# Designing a minibinder against an Effusibacillus diphosphokinase

Our target was 2-amino-4-hydroxy-6-hydroxymethyldihydropteridine diphosphokinase from Effusibacillus.

Target sequence: MTDRGSQLDDAATSPIFVSMGSNLGEREAYLASALHSLSLRGISVLEQSPVYETKAVGIEDQPDFLNMVIRVQTDLAPHNLLKNLLQIEAEHGRVRDLKWGPRTLDLDLLFYGKLVEQSDDLILPHPHMHDRAFVLLPLQDLAPDWVHPLLGKTVREMVADVSGKGGVRRWEKPLANGCAPTES

Starting binder: MAEDHIIFEMMDFFDRYEEEVIELDPDDEEEMREFFEEFVEEVREEYEDVDKEYMWRLFLRAVRMFMKRYFQ

Here is the predicted structure of the unmutated complex.
């Protein structure tokens, strides 16, 4: 049976949020290119948060991330949406000068409406988002009153509890024009 | 249900043992099983009714999601 909602009204009642990040190369250009790639795949970007600059997590010294959150609308089921996000990452992961650590593009599915899924190929809501200021702060710009279906907390409440907010700063430069840097 | 929240226990465990997690090879089953048994020991009393094979499969997925910003 088809879901009733891929219309704009359903998008307001079953929001889909994706986190985007880049900490390698032309970070603004990679974020802009991801937005373009989403559009080419019929995934409509309805809202964009401000961009934030954040310190990379991990053991190695890595460049700072640019992070943002978007709200999207799509007819794709959750598994197929995730598959498309992974394909967009793969299209931007052609940089070969780093073994591990910095990424040209990270796309993370945060929420697909109120769906709770815990399987070996899909976990929703994203299992770590509530502990990451670099996700929560831009998400709060879009949806401060959205309620996490498992935690029962609003985004605003999760922001109040999260550590690491001091390492997240608003990025004031506009994004590039949507073309990813080529590696060739 | 209790098993709906086990994923958060896994992420908390990974945060506490971040240096160990980052050194793991997620494709090395023996190494992953050893790390998984450490997690099972920590949550045994609270989650003894949860199927261990289900926990294992979820653990493998969760580690990859946790590590995504570190490795690919």
């Amino acid at each position: 049976m088809t879901d009733r909602g891929s219309q704009l009204d359903d998008a307001a009642t079953s929001p889909i949020f994706v986190s985007m990040g880049s900490n390698l190369g032309e970070r603004e250009a990679y974020l802009a290119s991801a937005l373009h790639s989403l559009s080419l795949r019929g995934i409509s970007v309805l809202e964009q948060s401000p961009v934030y600059e954040t310190k990379a997590v991990g053991i190695e010294d890595q460049p700072d991330f640019l992070n943002m959150v978007i709200r999207v609308q799509t007819d794709l089921a959750p598994h197929n949406l995730l598959k498309n996000l992974l394909q967009i990452e793969a299209e931007h992961g052609r940089v070969r000068d780093l073994k591990w650590g910095p990424r040209t593009l990270d796309l993370d599915l945060l929420f697909y409406g109120k769906l709770v899924e815990q399987s070996d190929d899909l976990i929703l809501p994203h299992p770590h988002m509530h502990d990451r200021a670099f996700v929560l702060l831009p998400l709060q710009d879009l949806a401060p009153d959205w309620v996490h279906p498992l935690l029962g907390k609003t985004v605003r409440e999760m922001v109040a509890d999260v550590s690491g907010k001091g390492g997240v700063r608003r990025w004031e430069k506009p994004l590039a024009n949507g073309c990813a840097p080529t590696e060739s | 249900m209790a098993e709906d929240h086990i994923i958060f226990e896994m992420m908390d465990f990974f945060d506490r043992y971040e240096e160990e997690v980052i050194e793991l090879d997620p494709d090395d089953e023996e190494e992953m099983r050893e790390f998984f048994e450490e997690f099972v020991e920590e949550v045994r009393e609270e989650y003894e009714d949860v199927d261990k094979e289900y926990m294992w499969r979820l653990f493998l997925r969760a580690v990859r999601m946790f590590m995504k910003r570190y490795f690919q």

All structures and outcomes here were computed, not measured.

## The binding faces of helices 1 and 3

We began with F8H, in the binder's first helix, which was predicted to reduce affinity sharply compared with the starting design. Phe8 had rested against the target's His130, Leu150 and Leu151, whereas the variant could not be placed reliably. Histidine was probably too polar for those leucines.

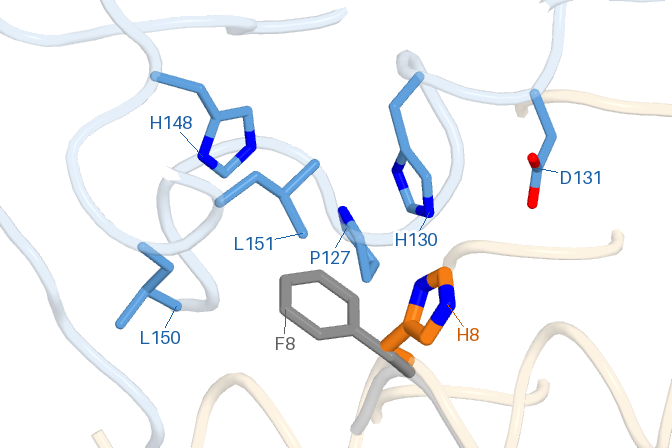
F8H overlaid near target His130, Leu150 and Leu151, with the old side chain gray, the new one orange and target residues blue. Here and below, any dashes link polar atoms that lie close in one sampled model; the discussion ignores those that don't recur across predictions.

R57D, in helix 3, made the modelled binder far less potent at binding than the starting design. Arg57 had only grazed the target's Asp120, yet no dependable complex emerged with aspartate. Putting a negative charge near another may have cost more than losing that faint contact.

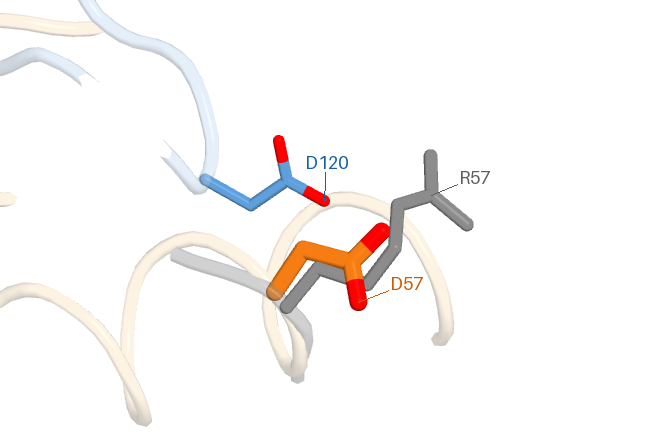
R57D overlaid beside target Asp120.

Following R61M, a turn further along, the binder was expected to bind much less tightly than the original. Arg61 had lain against the target's Asp120, Asp121 and Ile123; with methionine, the binding mode was uncertain. Methionine kept a long, flexible chain but lacked the positive charge that presumably suited this acidic loop.

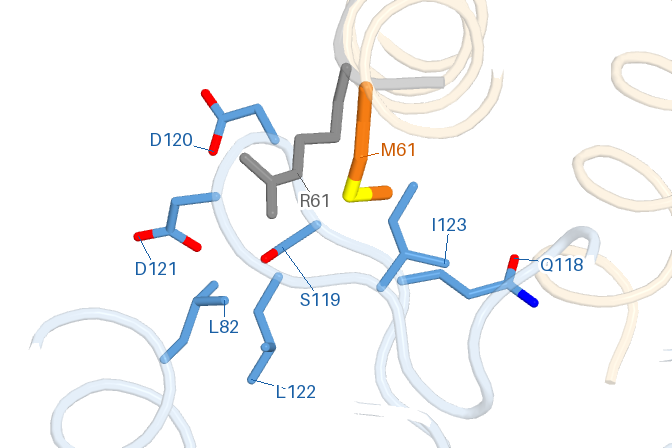
R61M overlaid near target Asp120, Asp121 and Ile123.

Back in helix 1, I7S was predicted to lower affinity greatly relative to the start. Ile7 had nestled among the target's Gln118, Ile123 and Pro127. Small, polar serine likely could not cover that largely nonpolar patch, and the design found no convincing placement.

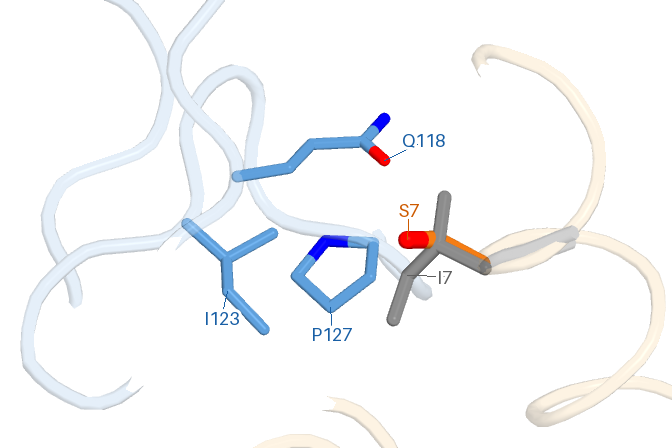
I7S overlaid near target Gln118, Ile123 and Pro127.

## The binder's two ends

R69S, at the end of helix 3, rendered the binder far more potent at binding than the start, according to the prediction. Arg69 had leaned on the target's Val57, Phe65 and Phe134. Ser69 instead hydrogen-bonded to target His128 and, through its backbone, to Arg132. Removing a bulky charge from hydrophobic surroundings plausibly helped, although contacts shifted elsewhere too: binder Arg57 gained a salt bridge to target Asp120, and binder Asp15 lost its hydrogen bond to His128. R69S was carried forward.

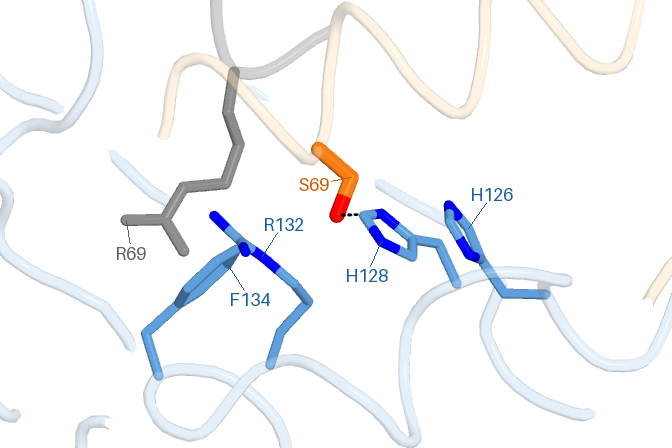
R69S overlaid near target His128, Arg132 and Phe134.

With I7P, the binder was expected to bind far less tightly than the best design so far. Ile7's packing on target Gln118, Ile123 and Pro127 gave way to an unreliable model. Proline lacks a backbone amide hydrogen, so it may have distorted helix 1 as well as shrinking the contact.

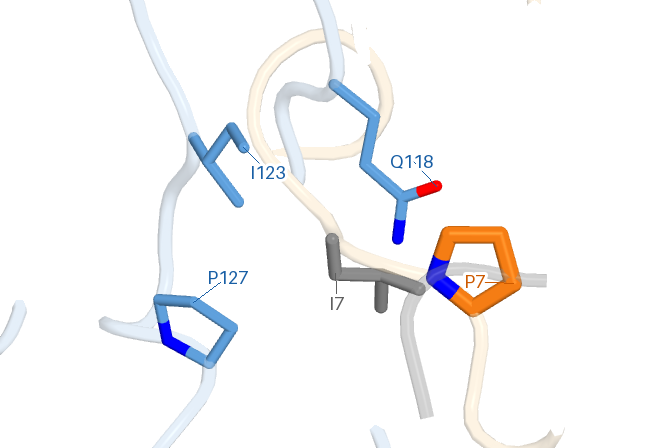
I7P overlaid near target Gln118, Ile123 and Pro127.

F71G, in the binder's tail, was predicted to enhance affinity over the R69S design. Phe71 had packed against the target's Gly58 and Trp100, with a backbone hydrogen bond to Arg103. Gly71 instead bonded backbone to backbone with target Val57, perhaps because glycine's flexibility let the tail settle differently. Binder Ile22 also reached target Ile59 and Lys99, and the bond from Asp15 returned, while Arg57's salt bridge disappeared. F71G was kept alongside R69S.

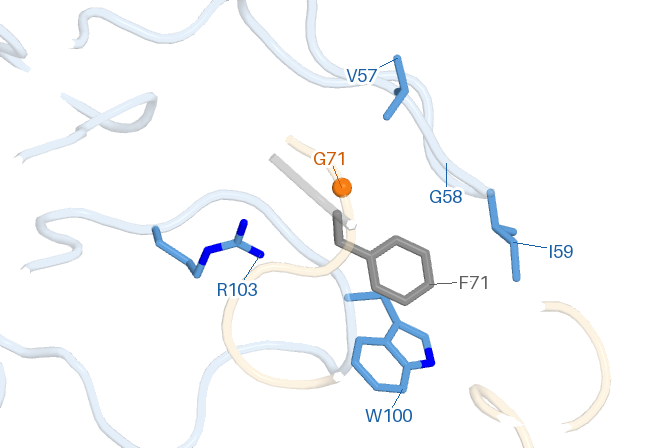
F71G with target Val57, Gly58, Trp100 and Arg103.

H5F, early in helix 1, left the modelled binder about as potent at binding as the R69S/F71G design. His5 had hydrogen-bonded to the backbone of target Leu150, and Phe5 packed against that same residue. Trading polar for nonpolar contact apparently came out even, and histidine stayed.

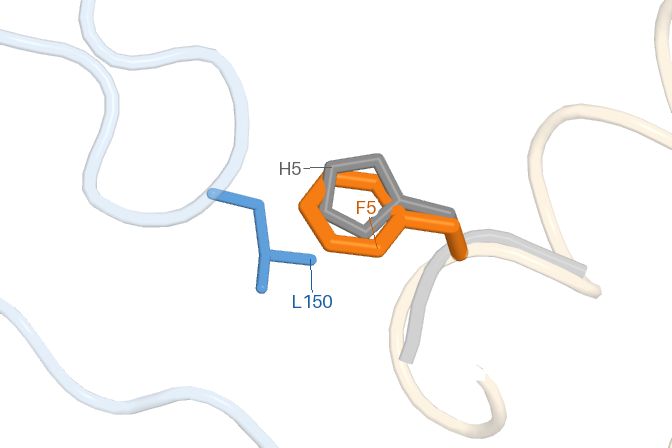
H5F beside target Leu150.

When I7P came up again, now on R69S/F71G, the binder was predicted to bind much less tightly than that parent. Ile7 had still been sitting on target Gln118, Ile123 and Pro127, and proline again left no trustworthy complex. Gains at the other end of the binder evidently could not compensate.

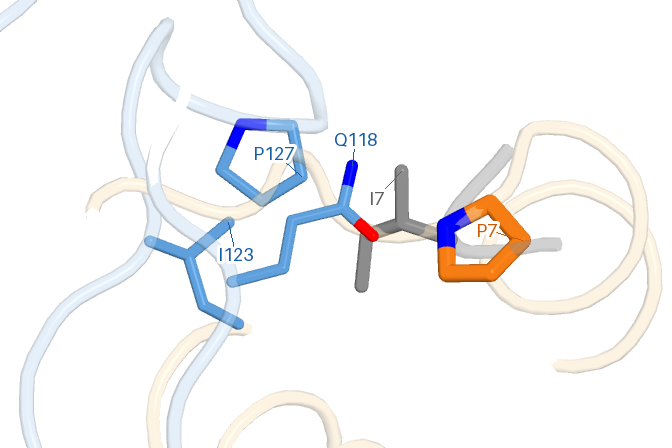
I7P overlaid beside target Gln118, Ile123 and Pro127.

## Helix 3 and the tail against the target's strands

L58I, in helix 3, was predicted to roughly preserve the affinity of the best design so far. Leu58 had touched target Gln118 and Ile123, whereas Ile58 touched Gln118 and Ser119. Binder Tyr54 also lost its hydrogen bond to the Gln118 backbone. Either hydrophobic shape seemed acceptable along this strand, and leucine was retained.

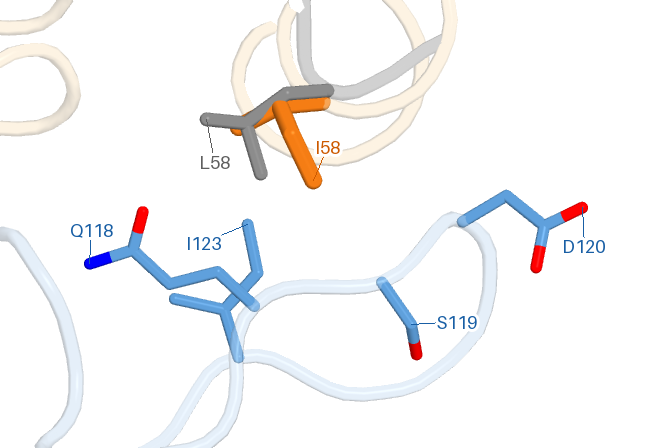
L58I with target Gln118, Ser119 and Ile123.

Q72R, at the tip of the tail, left computed binding potency about level with the best design so far. Like Gln72, arginine lay against the target's Phe65 and Phe134, and it added salt bridges to Asp106 and Asp108. Why no gain? It also approached the positive target Arg103, while binder Ser69 lost its bond to Arg132 and binder Ile22 left Ile59. These costs may have cancelled the benefit, and the substitution was not kept.

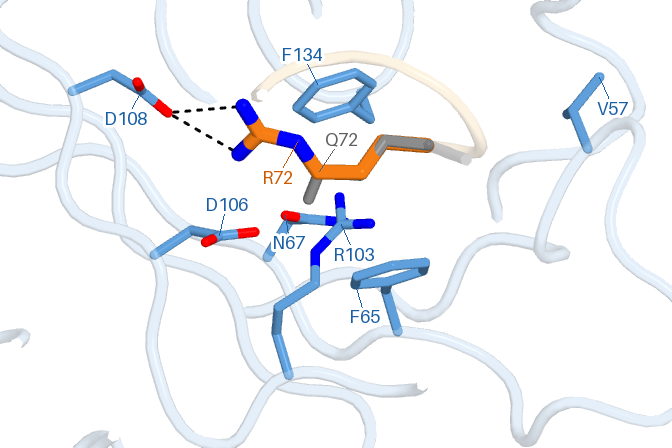
Q72R with target Phe65, Arg103, Asp106, Asp108 and Phe134.

Following K68Q, in helix 3, the binder was expected to bind less tightly than the best design so far. Lys68 had formed salt bridges with target Glu89 and Asp108 and a hydrogen bond to the backbone of Leu107. Glutamine merely brushed the target's Arg94, Arg103 and Asp106. Lysine's charge and reach therefore seemed valuable, even with the positive Arg94 nearby.

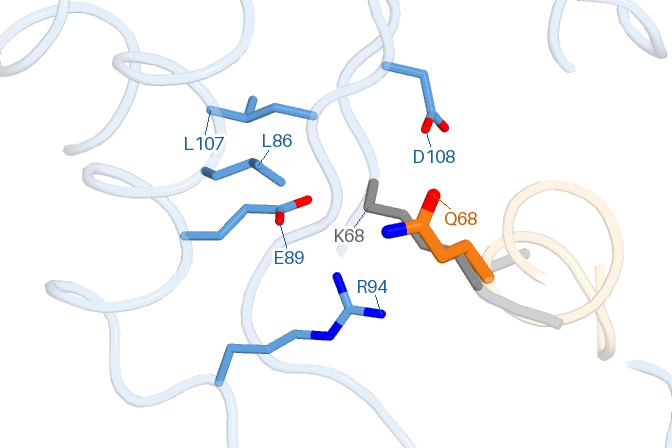
K68Q with target Glu89, Arg94, Leu107 and Asp108.

## Around the target's His128 loop

F8Y was predicted to leave affinity near that of the best design so far, still R69S/F71G. Tyrosine maintained Phe8's contacts with target His130, Leu150 and Leu151 and added Pro127. Unlike histidine, it retained the benzene ring, which probably supplied enough nonpolar surface. Phenylalanine remained in place.

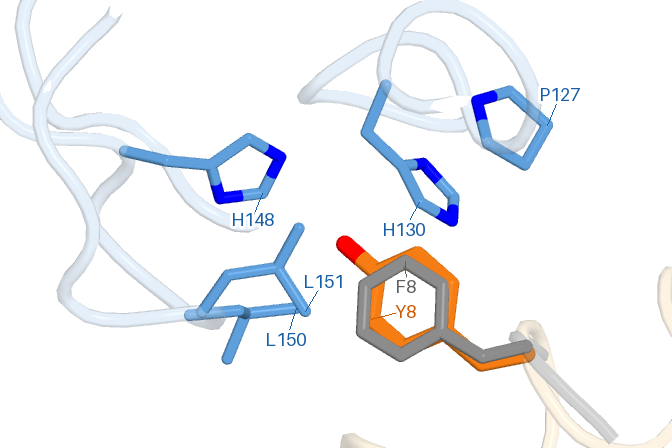
F8Y with target Pro127, His130, Leu150 and Leu151.

D15E, further along helix 1, gave a binder modelled as about equally potent at binding. Glutamate kept Asp15's hydrogen bond to target His128 and added some packing there, but it too sat near the negative target Asp131. The longer side chain apparently changed little in that balance, and it was not adopted.

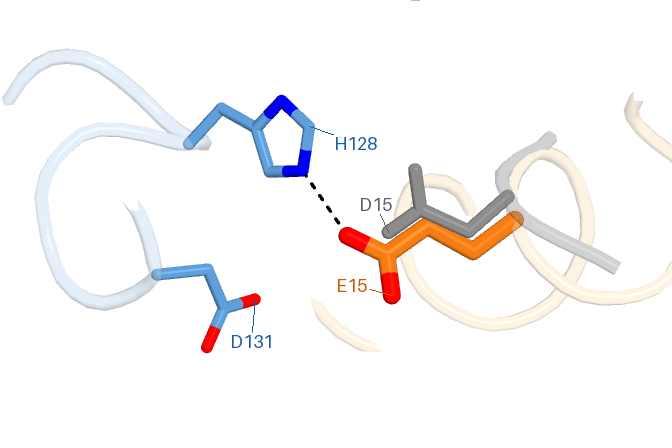
D15E with target His128 and Asp131.

After M11A, in the same helix, the binder was predicted to hold the target less tightly than the best design so far. Met11 had covered target Pro127 and His128, which alanine scarcely reached, and binder Asp15 lost its hydrogen bond to His128. Methionine's length likely filled the space between helix and loop, so its removal left a gap.

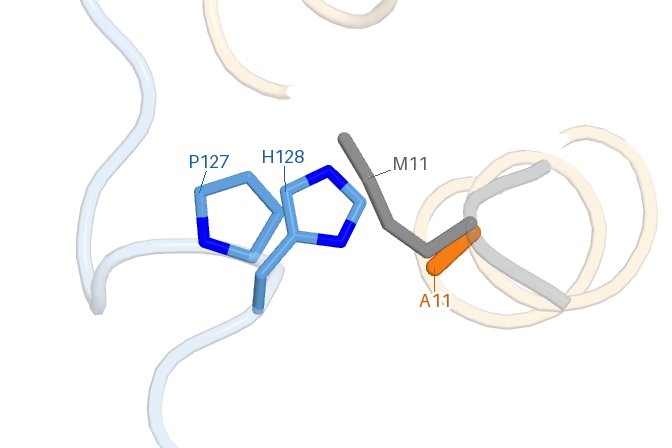
M11A with target Pro127 and His128.

F8L, compared with the best design so far, was predicted to leave affinity essentially intact. Leucine gave up Phe8's contact with target His130 but held on to Leu150 and Leu151. Taken with the histidine and tyrosine designs, this suggested that hydrophobic packing mattered more here than aromaticity. Phe8 again stayed.

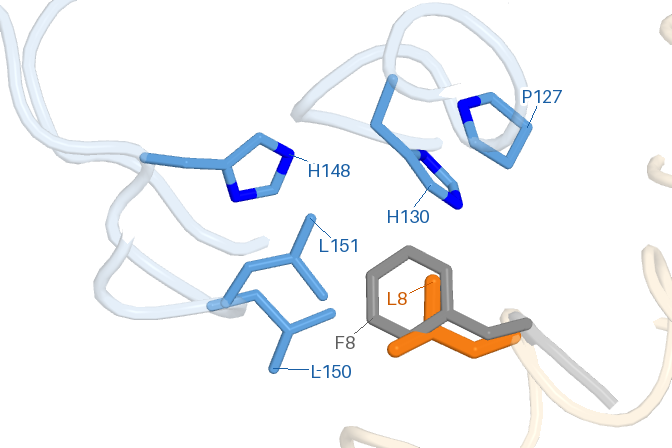
F8L with target His130, Leu150 and Leu151.

F66W, in helix 3, made the modelled binder more potent at binding than the best design so far, and it was kept. Phe66 had rested on target His128, while the larger tryptophan only skimmed it. The contacts did not explain this gain.

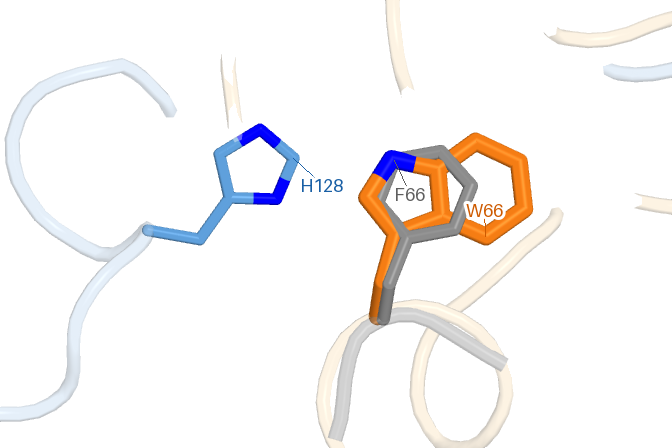
F66W beside target His128.

## The whole interface

The best design overall was R69S/F71G/F66W, predicted to bind far more tightly than the starting binder.

Final sequence: MAEDHIIFEMMDFFDRYEEEVIELDPDDEEEMREFFEEFVEEVREEYEDVDKEYMWRLFLRAVRMWMKSYGQ

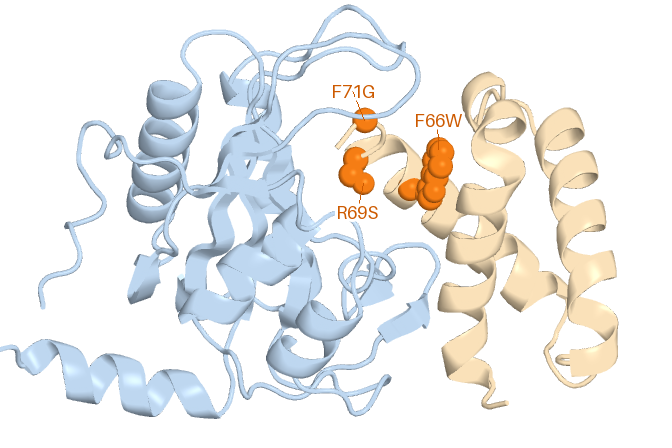
The final complex, with the target pale blue, the binder pale orange and the R69S/F71G/F66W side chains as orange spheres.

So what did this target want from a binder? Along helix 1, the predictions favored a hydrophobic face: isoleucine at position 7 against target Ile123 and Pro127; phenylalanine, tyrosine or leucine at 8 against target Leu150 and Leu151; and methionine at 11 over target Pro127 and His128.

Along helix 3, they favored positive side chains facing acidic ones, with Arg61 beside target Asp120 and Asp121, and Lys68 reaching target Glu89 and Asp108. Binder position 58 accepted leucine or isoleucine, and 66 did better with tryptophan, for unclear reasons. Toward the tail, small residues were preferred, with Ser69 hydrogen-bonding to target Arg132 and Gly71 to the backbone of target Val57.

The predictions argued against serine or proline at binder position 7, histidine at 8, alanine at 11, aspartate at 57, and giving up the positive charge at 61 or 68.